Biochemist: The target is CcmA, a cell shape determination protein from Burkholderiaceae, and the site is a largely beta-stranded stretch near the start of this sequence.

Target: MTDNNPKGSLFVGEGVIVKGTFEVPEMAVVAGLVEGELNTKEVLVDTSGIVNGRINAEVVEIRGEVTQGLHVTNHLNVRSSAKITGLTQYAEMSVEKGAKLSGELRVIDATPPSTSYSSSSTQDYSSSNSSDDE

Starting minibinder, 66 residues: SSPSPIEAEAIEPDGTRYSVPVDLSPYYGSFTLYIKRRNGKPIFVVFNIDTGKETEYEMKKVPPPQ

The predicted pose of the binder on its target:
């Protein structure tokens, strides 16, 4: 009944350099260097990790460095050790004190805030997809 | 519909660069990518976390980037 093949996750180890376009169905963990484009549902850029390129994902946590761009349709969590440069687009963002962000920040609408009328939850982002996908 | 290969690289402390193209499309499940050393040379490893199998790719010395 559950998806019996989640189609994978990718861990890029420290000292690894990889270049290209990465389509990772579920989750990527970057402790090395990724150059190019990373498309996934969730990504963790660990403290030693660097993404020199563009990340497209639903949920992102940054402890390391990202350049060029972020497009995060659900939640972006920026930890105190993070350094982010370029255009950052996000629906929701949490930023710890000490994080370094430069470039443009742009909010995008992933979920309408009025979903509570049918469910009464304030932090749920479910059910609001019924009108338009973001 | 054929996926593009990725380029895996390693840089030794003396600045020597190695690379190998790798096609990740045949790999299924979850993977760790890492570098091991054999006889002082880097080897790119794709480790399948679900099965415990590893595939090794011998890397070739390349000129510095231009």
């Amino acid at each position: 009944m559950t998806d019996n093949n989640p189609k994978g996750s990718l861990f890029v180890g420290e000292g690894v350099i990889v270049k290209g376009t990465f389509e990772v169905p579920e989750m990527a963990v970057v402790a090395g260097l990724v150059e190019g484009e990373l498309n996934t549902k969730e990504v963790l850029v660990d403290t030693s990790g660097i993404v020199n390129g563009r990340i497209n994902a639903e949920v992102v946590e940054i402890r390391g460095e990202v350049t060029q761009g972020l497009h995060v349709t659900n939640h972006l969590n920026v930890r105190s050790s993070a350094k982010i440069t370029g255009l950052t687009q996000y629906a929701e963002m949490s930023v710890e004190k000490g994080a370094k962000l430069s470039g443009e920040l742009r909010v995008i609408d992933a979920t309408p805030p009025s979903t509570s009328y049918s469910s009464s939850s304030t932090q749920d982002y479910s059910s609001s997809n019924s009108s338009d996908d973001e | 519909s054929s996926p593009s290969p990725i380029e895996a690289e390693a840089i030794e402390p003396d600045g020597t660069r190695y690379s190998v193209p790798v096609d990740l499309s045949p790999y299924y499940g979850s993977f760790t990518l890492y570098i091991k050393r054999r006889n002082g040379k880097p080897i790119f490893v794709v480790f399948n976390i679900d099965t415990g199998k590893e595939t090794e790719y011998e890397m070739k010395k390349v000129p510095p980037p231009q």

How do they meet?

Structural biologist: Binder strand 1 forms backbone hydrogen bonds with target Ile17 and Lys19, and strand 3 does so with target Ser9, Phe11 and Gly13. Hydrophobic side chains meet alongside these pairings. All structures and outcomes here are computed rather than measured, with each effect coming from a comparison of predicted interfaces.

Biochemist: What does Ala8Ile + Ser30Tyr do to the binder?

Structural biologist: It scores far below the starting design. Binder Ala8 only grazes target Ile17 and Val18, while Ser30, in a binder loop, rests against target Ser9 and hydrogen-bonds to its backbone. With both enlarged, the binder cannot be placed reliably. Crowding is plausible, but either substitution could be responsible.

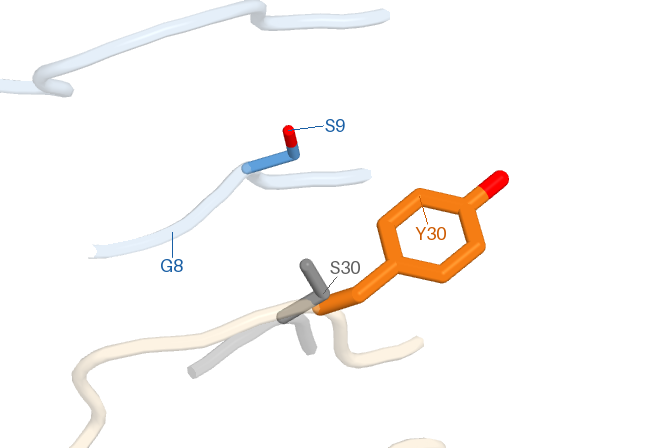
Ser30Tyr is shown near target Gly8 and Ser9, with the variant laid onto the earlier pose, the old side chain gray, the new one orange and target residues blue. The close-ups each come from a single predicted structure, whose polar contacts are dashed; the text goes by what most predictions agree on, which may be fewer bonds.

Biochemist: And Thr32Tyr + Leu33Thr, on strand 3?

Structural biologist: Predicted binding is greatly reduced. Binder Thr32 lies against target Phe11. Binder Leu33 contacts target Leu10 and Val12, and its backbone pairs with target Phe11 and Gly13. The variant has no dependable arrangement on the target. A short, polar threonine may cover that hydrophobic patch poorly, though this pair does not separate the substitutions.

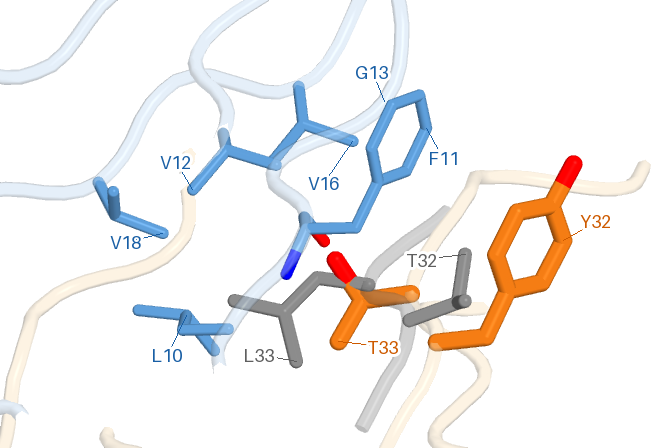
Thr32Tyr + Leu33Thr is laid onto the earlier pose beside target Leu10, Phe11, Val12 and Gly13.

Biochemist: How about Ala8Ile + Ser30His?

Structural biologist: This scores far below the current lead, still the starting design, and its placement is uncertain. Histidine can form hydrogen bonds, but its ring may not fit where serine meets target Ser9. Equally, the branched isoleucine may crowd target Ile17 and Val18.

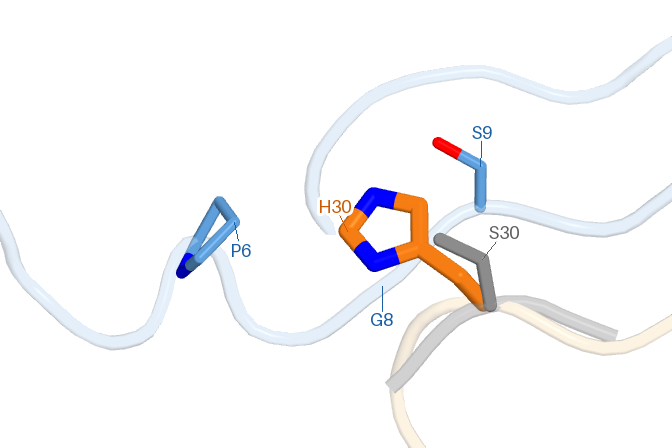
Ser30His is laid onto the earlier pose near target Pro6, Gly8 and Ser9.

Biochemist: What happens with Glu9Ile + Leu33Met?

Structural biologist: Predicted binding is essentially unchanged, so neither is kept. Binder Ile9 retains the backbone bond and packing with target Ile17, but loses glutamate's contact and salt bridge with target Lys19. Binder Met33 preserves leucine's contacts and also reaches target Val16. A flexible hydrophobic chain seems acceptable there, although opposing effects could cancel.

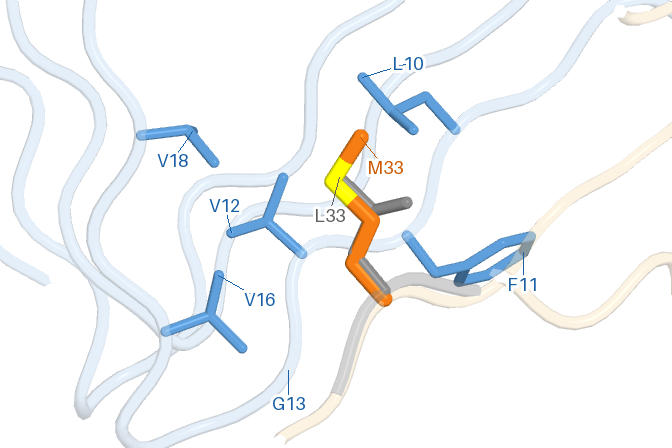
Leu33Met appears with target Leu10, Phe11, Val12 and Val16.

Biochemist: And Glu9Ile + Asn48Asp?

Structural biologist: It scores about level with the current lead, which stays. Binder Ile9 lies against target Ile17 and Lys19, keeping the backbone bond without the salt bridge. Binder position 48, on strand 4, has no lasting target contact either way, and binder Ser30 gains a hydrogen bond to the backbone of target Pro6. The salt bridge looks dispensable.

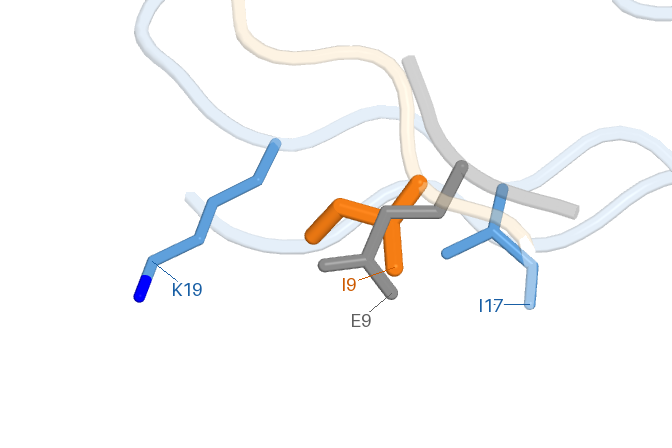
Glu9Ile is shown beside target Ile17 and Lys19.

Biochemist: What does Phe44Ile do alone?

Structural biologist: Predicted binding is sharply reduced. Binder Phe44 reaches from strand 4 to target Val18, and with isoleucine the modelled complex becomes unreliable. Both are hydrophobic, so I infer that the ring's reach or shape matters, at the interface or within the binder's own core.

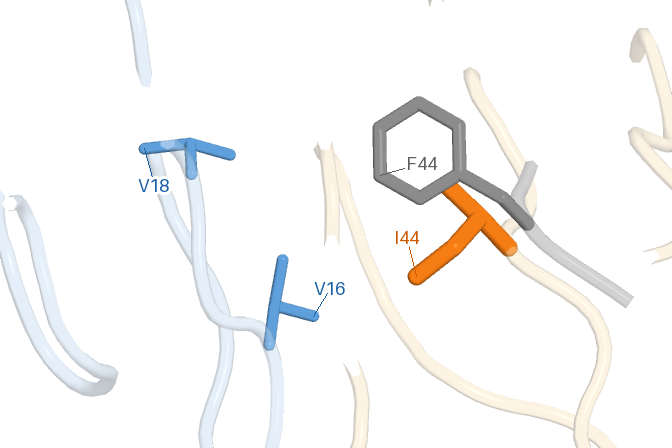
Phe44Ile is shown near target Val16 and Val18.

Biochemist: What about Ile6Trp?

Structural biologist: That scores far below the current lead. Binder Ile6, on strand 1, nestles against target Val18 and Phe22, whereas the variant has no clear docking position. Tryptophan's broad, rigid rings are probably too large for this spot.

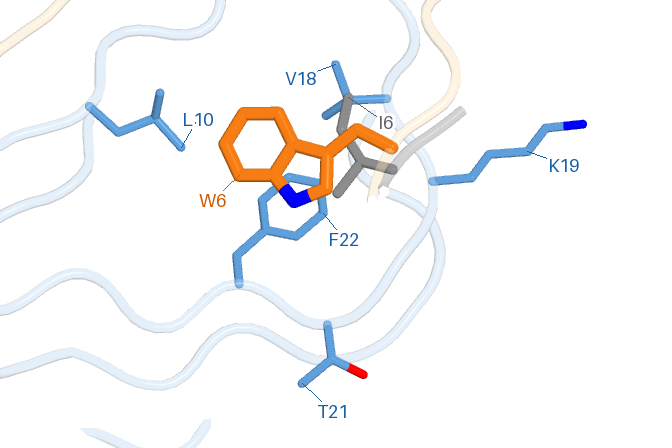
Ile6Trp appears among target Leu10, Val18, Lys19, Thr21 and Phe22.

Biochemist: And Glu9Tyr?

Structural biologist: Predicted binding is about the same, and glutamate stays. Binder Tyr9 keeps the backbone bond and packing with target Ile17 while giving up the interactions with target Lys19. This single substitution supports the idea that strand pairing matters more here than charge.

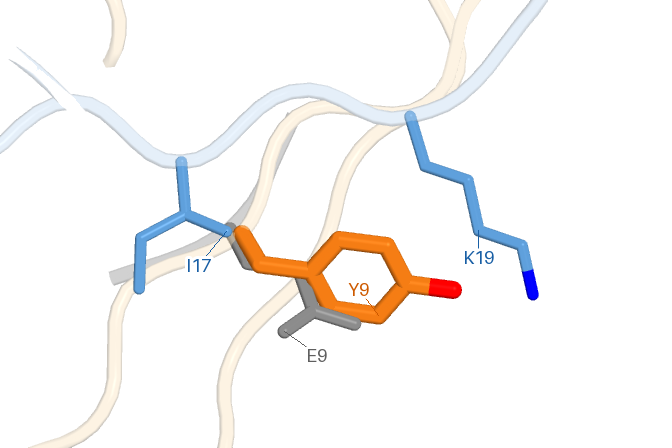
Glu9Tyr is drawn with target Ile17 and Lys19.

Biochemist: How does Ala8Ile + Ile11Lys fare?

Structural biologist: It scores far below the current lead, with no trustworthy placement. Binder Ile11, on strand 1, normally lies against target Ile17, a hydrophobic contact that charged lysine may serve poorly. Ala8Ile is now common to three large drops, which makes it suspect, but none of them isolates it.

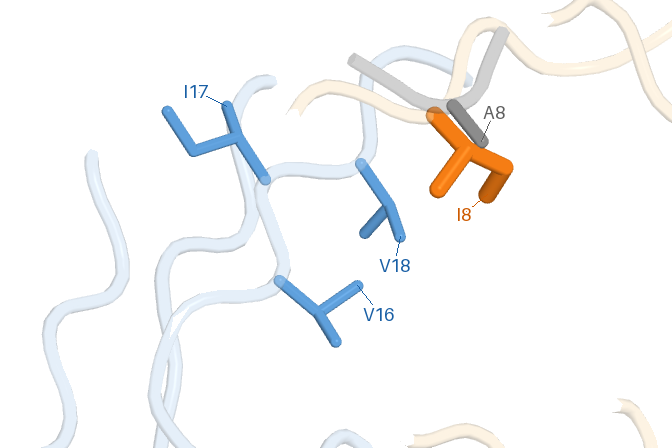
Ala8Ile is shown next to target Val16, Ile17 and Val18.

Biochemist: What comes of Glu7Asp?

Structural biologist: Predicted binding is reduced. Binder Glu7 pairs with target Lys19 through the backbone, and with aspartate the binder's position becomes uncertain. The charge is the same, but aspartate generally suits beta strands less well, so it may unsettle this pairing.

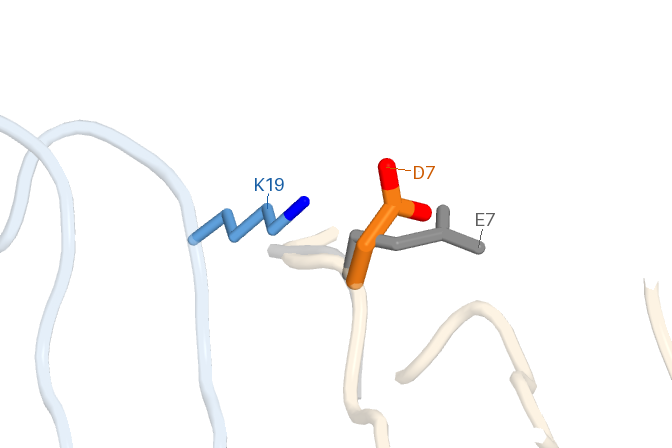
Glu7Asp appears beside target Lys19.

Biochemist: And Phe31Leu?

Structural biologist: This scores above the starting design and becomes the current lead. Binder position 31, on strand 3, keeps its backbone bonds with target Ser9 and Phe11. Elsewhere, binder Leu24 gains contact with target Phe22. The smaller side chain may let the binder settle differently, though its own contacts do not explain the gain.

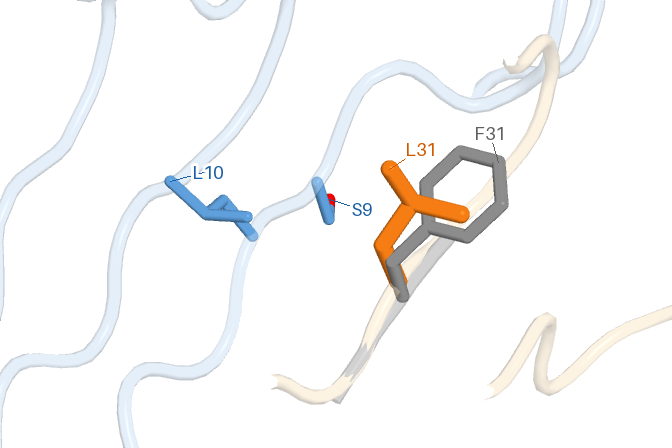
Phe31Leu is shown with target Ser9 and Leu10.

Biochemist: What does Ala10Arg do on that background?

Structural biologist: Predicted binding is improved, and it is carried forward with Phe31Leu. Binder Ala10 has no persistent target contact, whereas arginine hydrogen-bonds to the backbone of target Gly15, in a loop. Its length and hydrogen-bond donors probably give strand 1 an extra anchor.

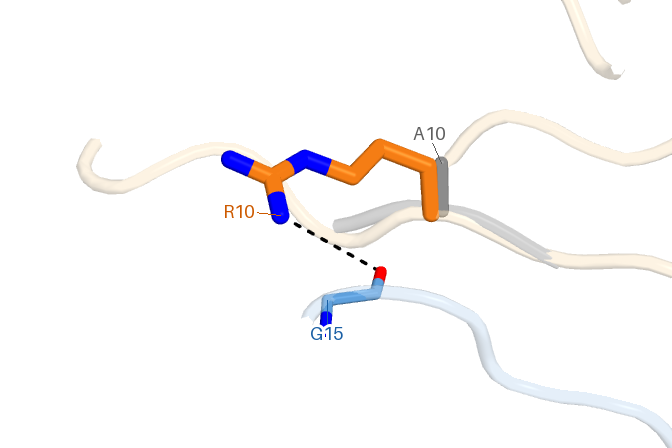
Ala10Arg is drawn near target Gly15.

Biochemist: What about Ser2Pro?

Structural biologist: The variant scores roughly level with the current lead and is not kept. Neither residue makes sustained target contact from this loop near the binder's amino terminus, so proline's stiffness seems to matter little.

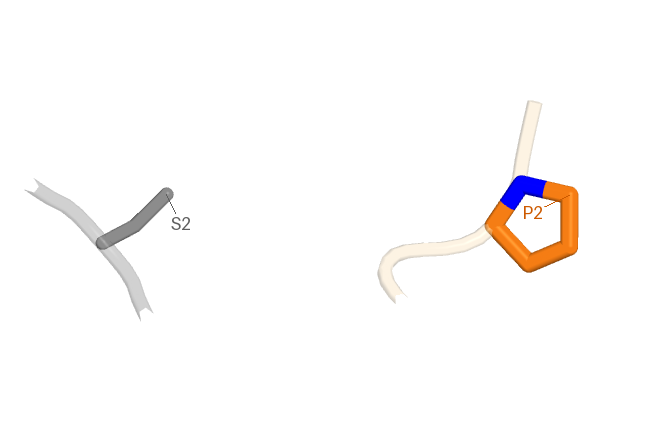
Ser2Pro is shown with the old binder laid onto the new pose and no target residue close enough to draw.

Biochemist: And Leu24Val?

Structural biologist: It scores below the current lead. There, binder Leu24 just brushes target Phe22 from a loop, and the shorter valine loses that touch. Reach may matter, although such a light contact leaves room for an effect on the binder's own packing.

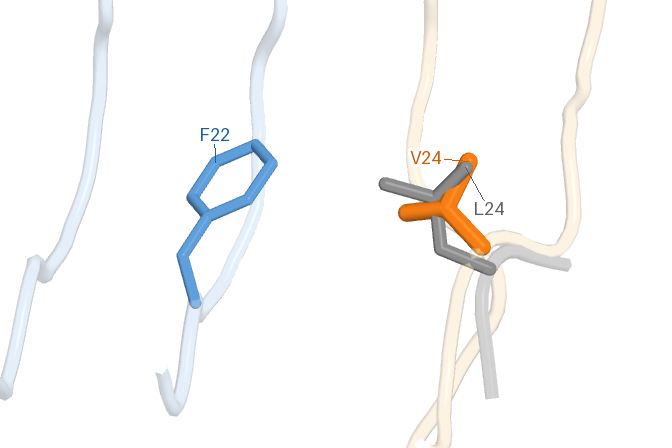
Leu24Val appears near target Phe22.

Biochemist: How does Pro3Tyr + Thr32Tyr compare?

Structural biologist: Predicted binding is improved, and both join the current lead. Binder position 3, in a loop, has no consistent target contact before or after. Binder Tyr32 lies against target Phe11 as threonine does, and its aromatic ring may offer a broader surface, but the credit belongs to the pair. Since Tyr32 is accommodated here, Leu33Thr looks the likelier cause of the earlier drop.

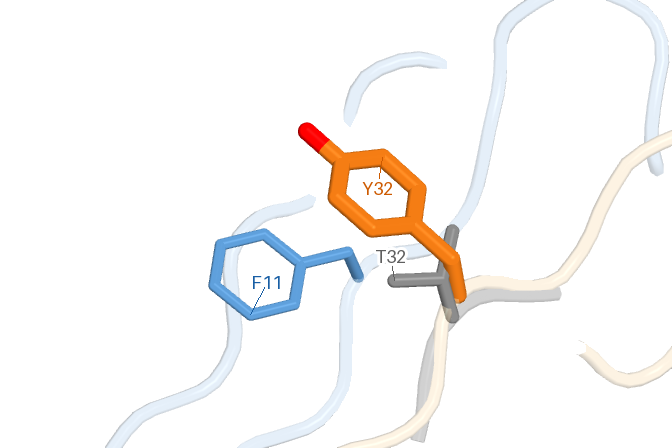
Thr32Tyr is shown beside target Phe11.

Biochemist: What happens with Glu7Leu + Arg10Leu?

Structural biologist: It scores far below the current lead. Binder Leu7 keeps the backbone bond to target Lys19 and adds packing against it. Leucine at binder position 10 merely skims target Gly15, and its side chain cannot donate arginine's hydrogen bond. That loss probably contributes, as might removing a negative charge near the target lysine.

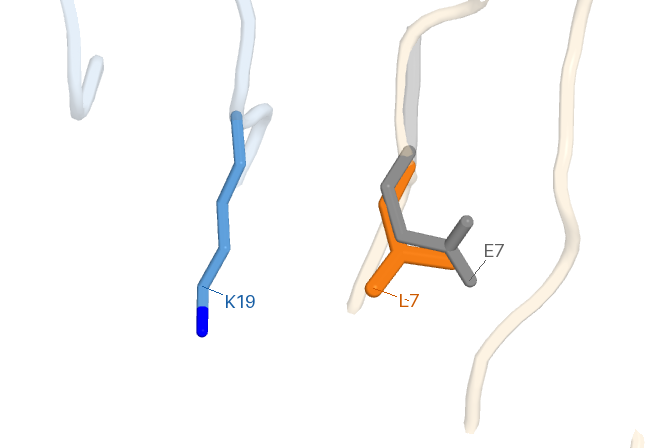
Glu7Leu is drawn with target Lys19.

Biochemist: And Leu33Lys + Asp50Gln?

Structural biologist: Predicted binding is greatly reduced, and no convincing complex emerges. Binder Asp50 sits in a loop without steady target contact, so suspicion falls on lysine bringing a charge against target Leu10 and Val12. That fits the threonine and methionine variants at binder position 33, though each includes a second substitution.

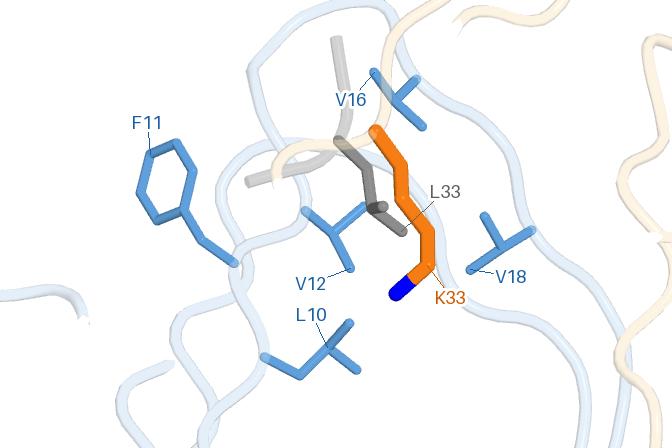
Leu33Lys appears among target Leu10, Phe11, Val12, Val16 and Val18.

Biochemist: What does Ile49Val do?

Structural biologist: Predicted binding is essentially unchanged, so isoleucine stays. Binder Ile49 reaches target Phe11 from a loop, and the shorter valine loses that contact. It seems to contribute little, perhaps because binder Tyr32 also covers that ring.

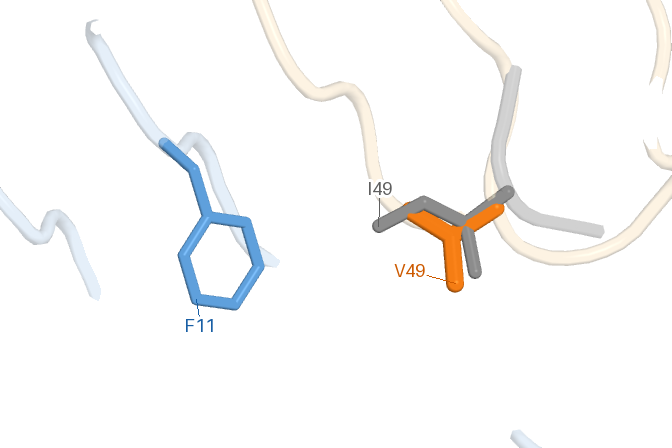
Ile49Val is shown near target Phe11.

Biochemist: Which design is best overall?

Structural biologist: The one carrying Pro3Tyr + Ala10Arg + Phe31Leu + Thr32Tyr. It scores far above the start and has a confidently predicted interface.

Its sequence: SSYSPIEAERIEPDGTRYSVPVDLSPYYGSLYLYIKRRNGKPIFVVFNIDTGKETEYEMKKVPPPQ

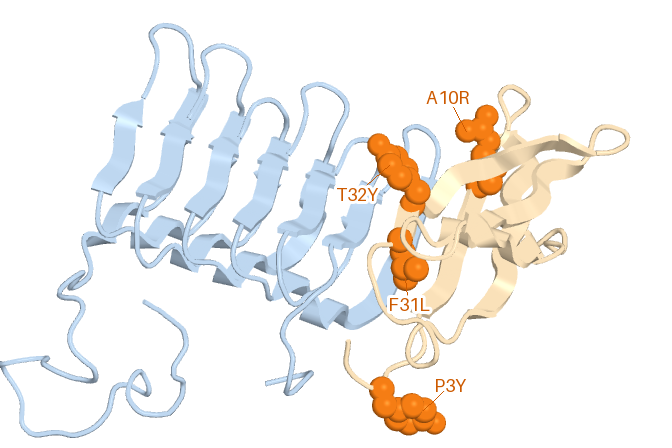
The whole final complex shows the target in pale blue and the binder in pale orange, with side chains that differ from the start as orange spheres.

Biochemist: So what does this target want from a binder?

Structural biologist: The predictions favor backbone pairing through binder positions 7, 9, 31 and 33, supported by hydrophobic side chains of suitable size. That means Ile6 against target Val18 and Phe22, Phe44 against target Val16 and Val18, and leucine or perhaps methionine at 33 against target Leu10 and Val12. They also favor binder Arg10 reaching the backbone of target Gly15, leucines at binder positions 24 and 31, and binder Tyr32 against target Phe11, a gain seen only together with Pro3Tyr. Binder positions 2, 9 and 49 tolerate the alternatives tried.

Within the binder, they argue against tryptophan at 6, aspartate at 7, valine at 24 and isoleucine at 44. Less certainly, because the substitutions come in pairs, they disfavor polar or charged residues at 33, extra bulk at 8 and 30, lysine at 11, and leucines at 7 and 10 together.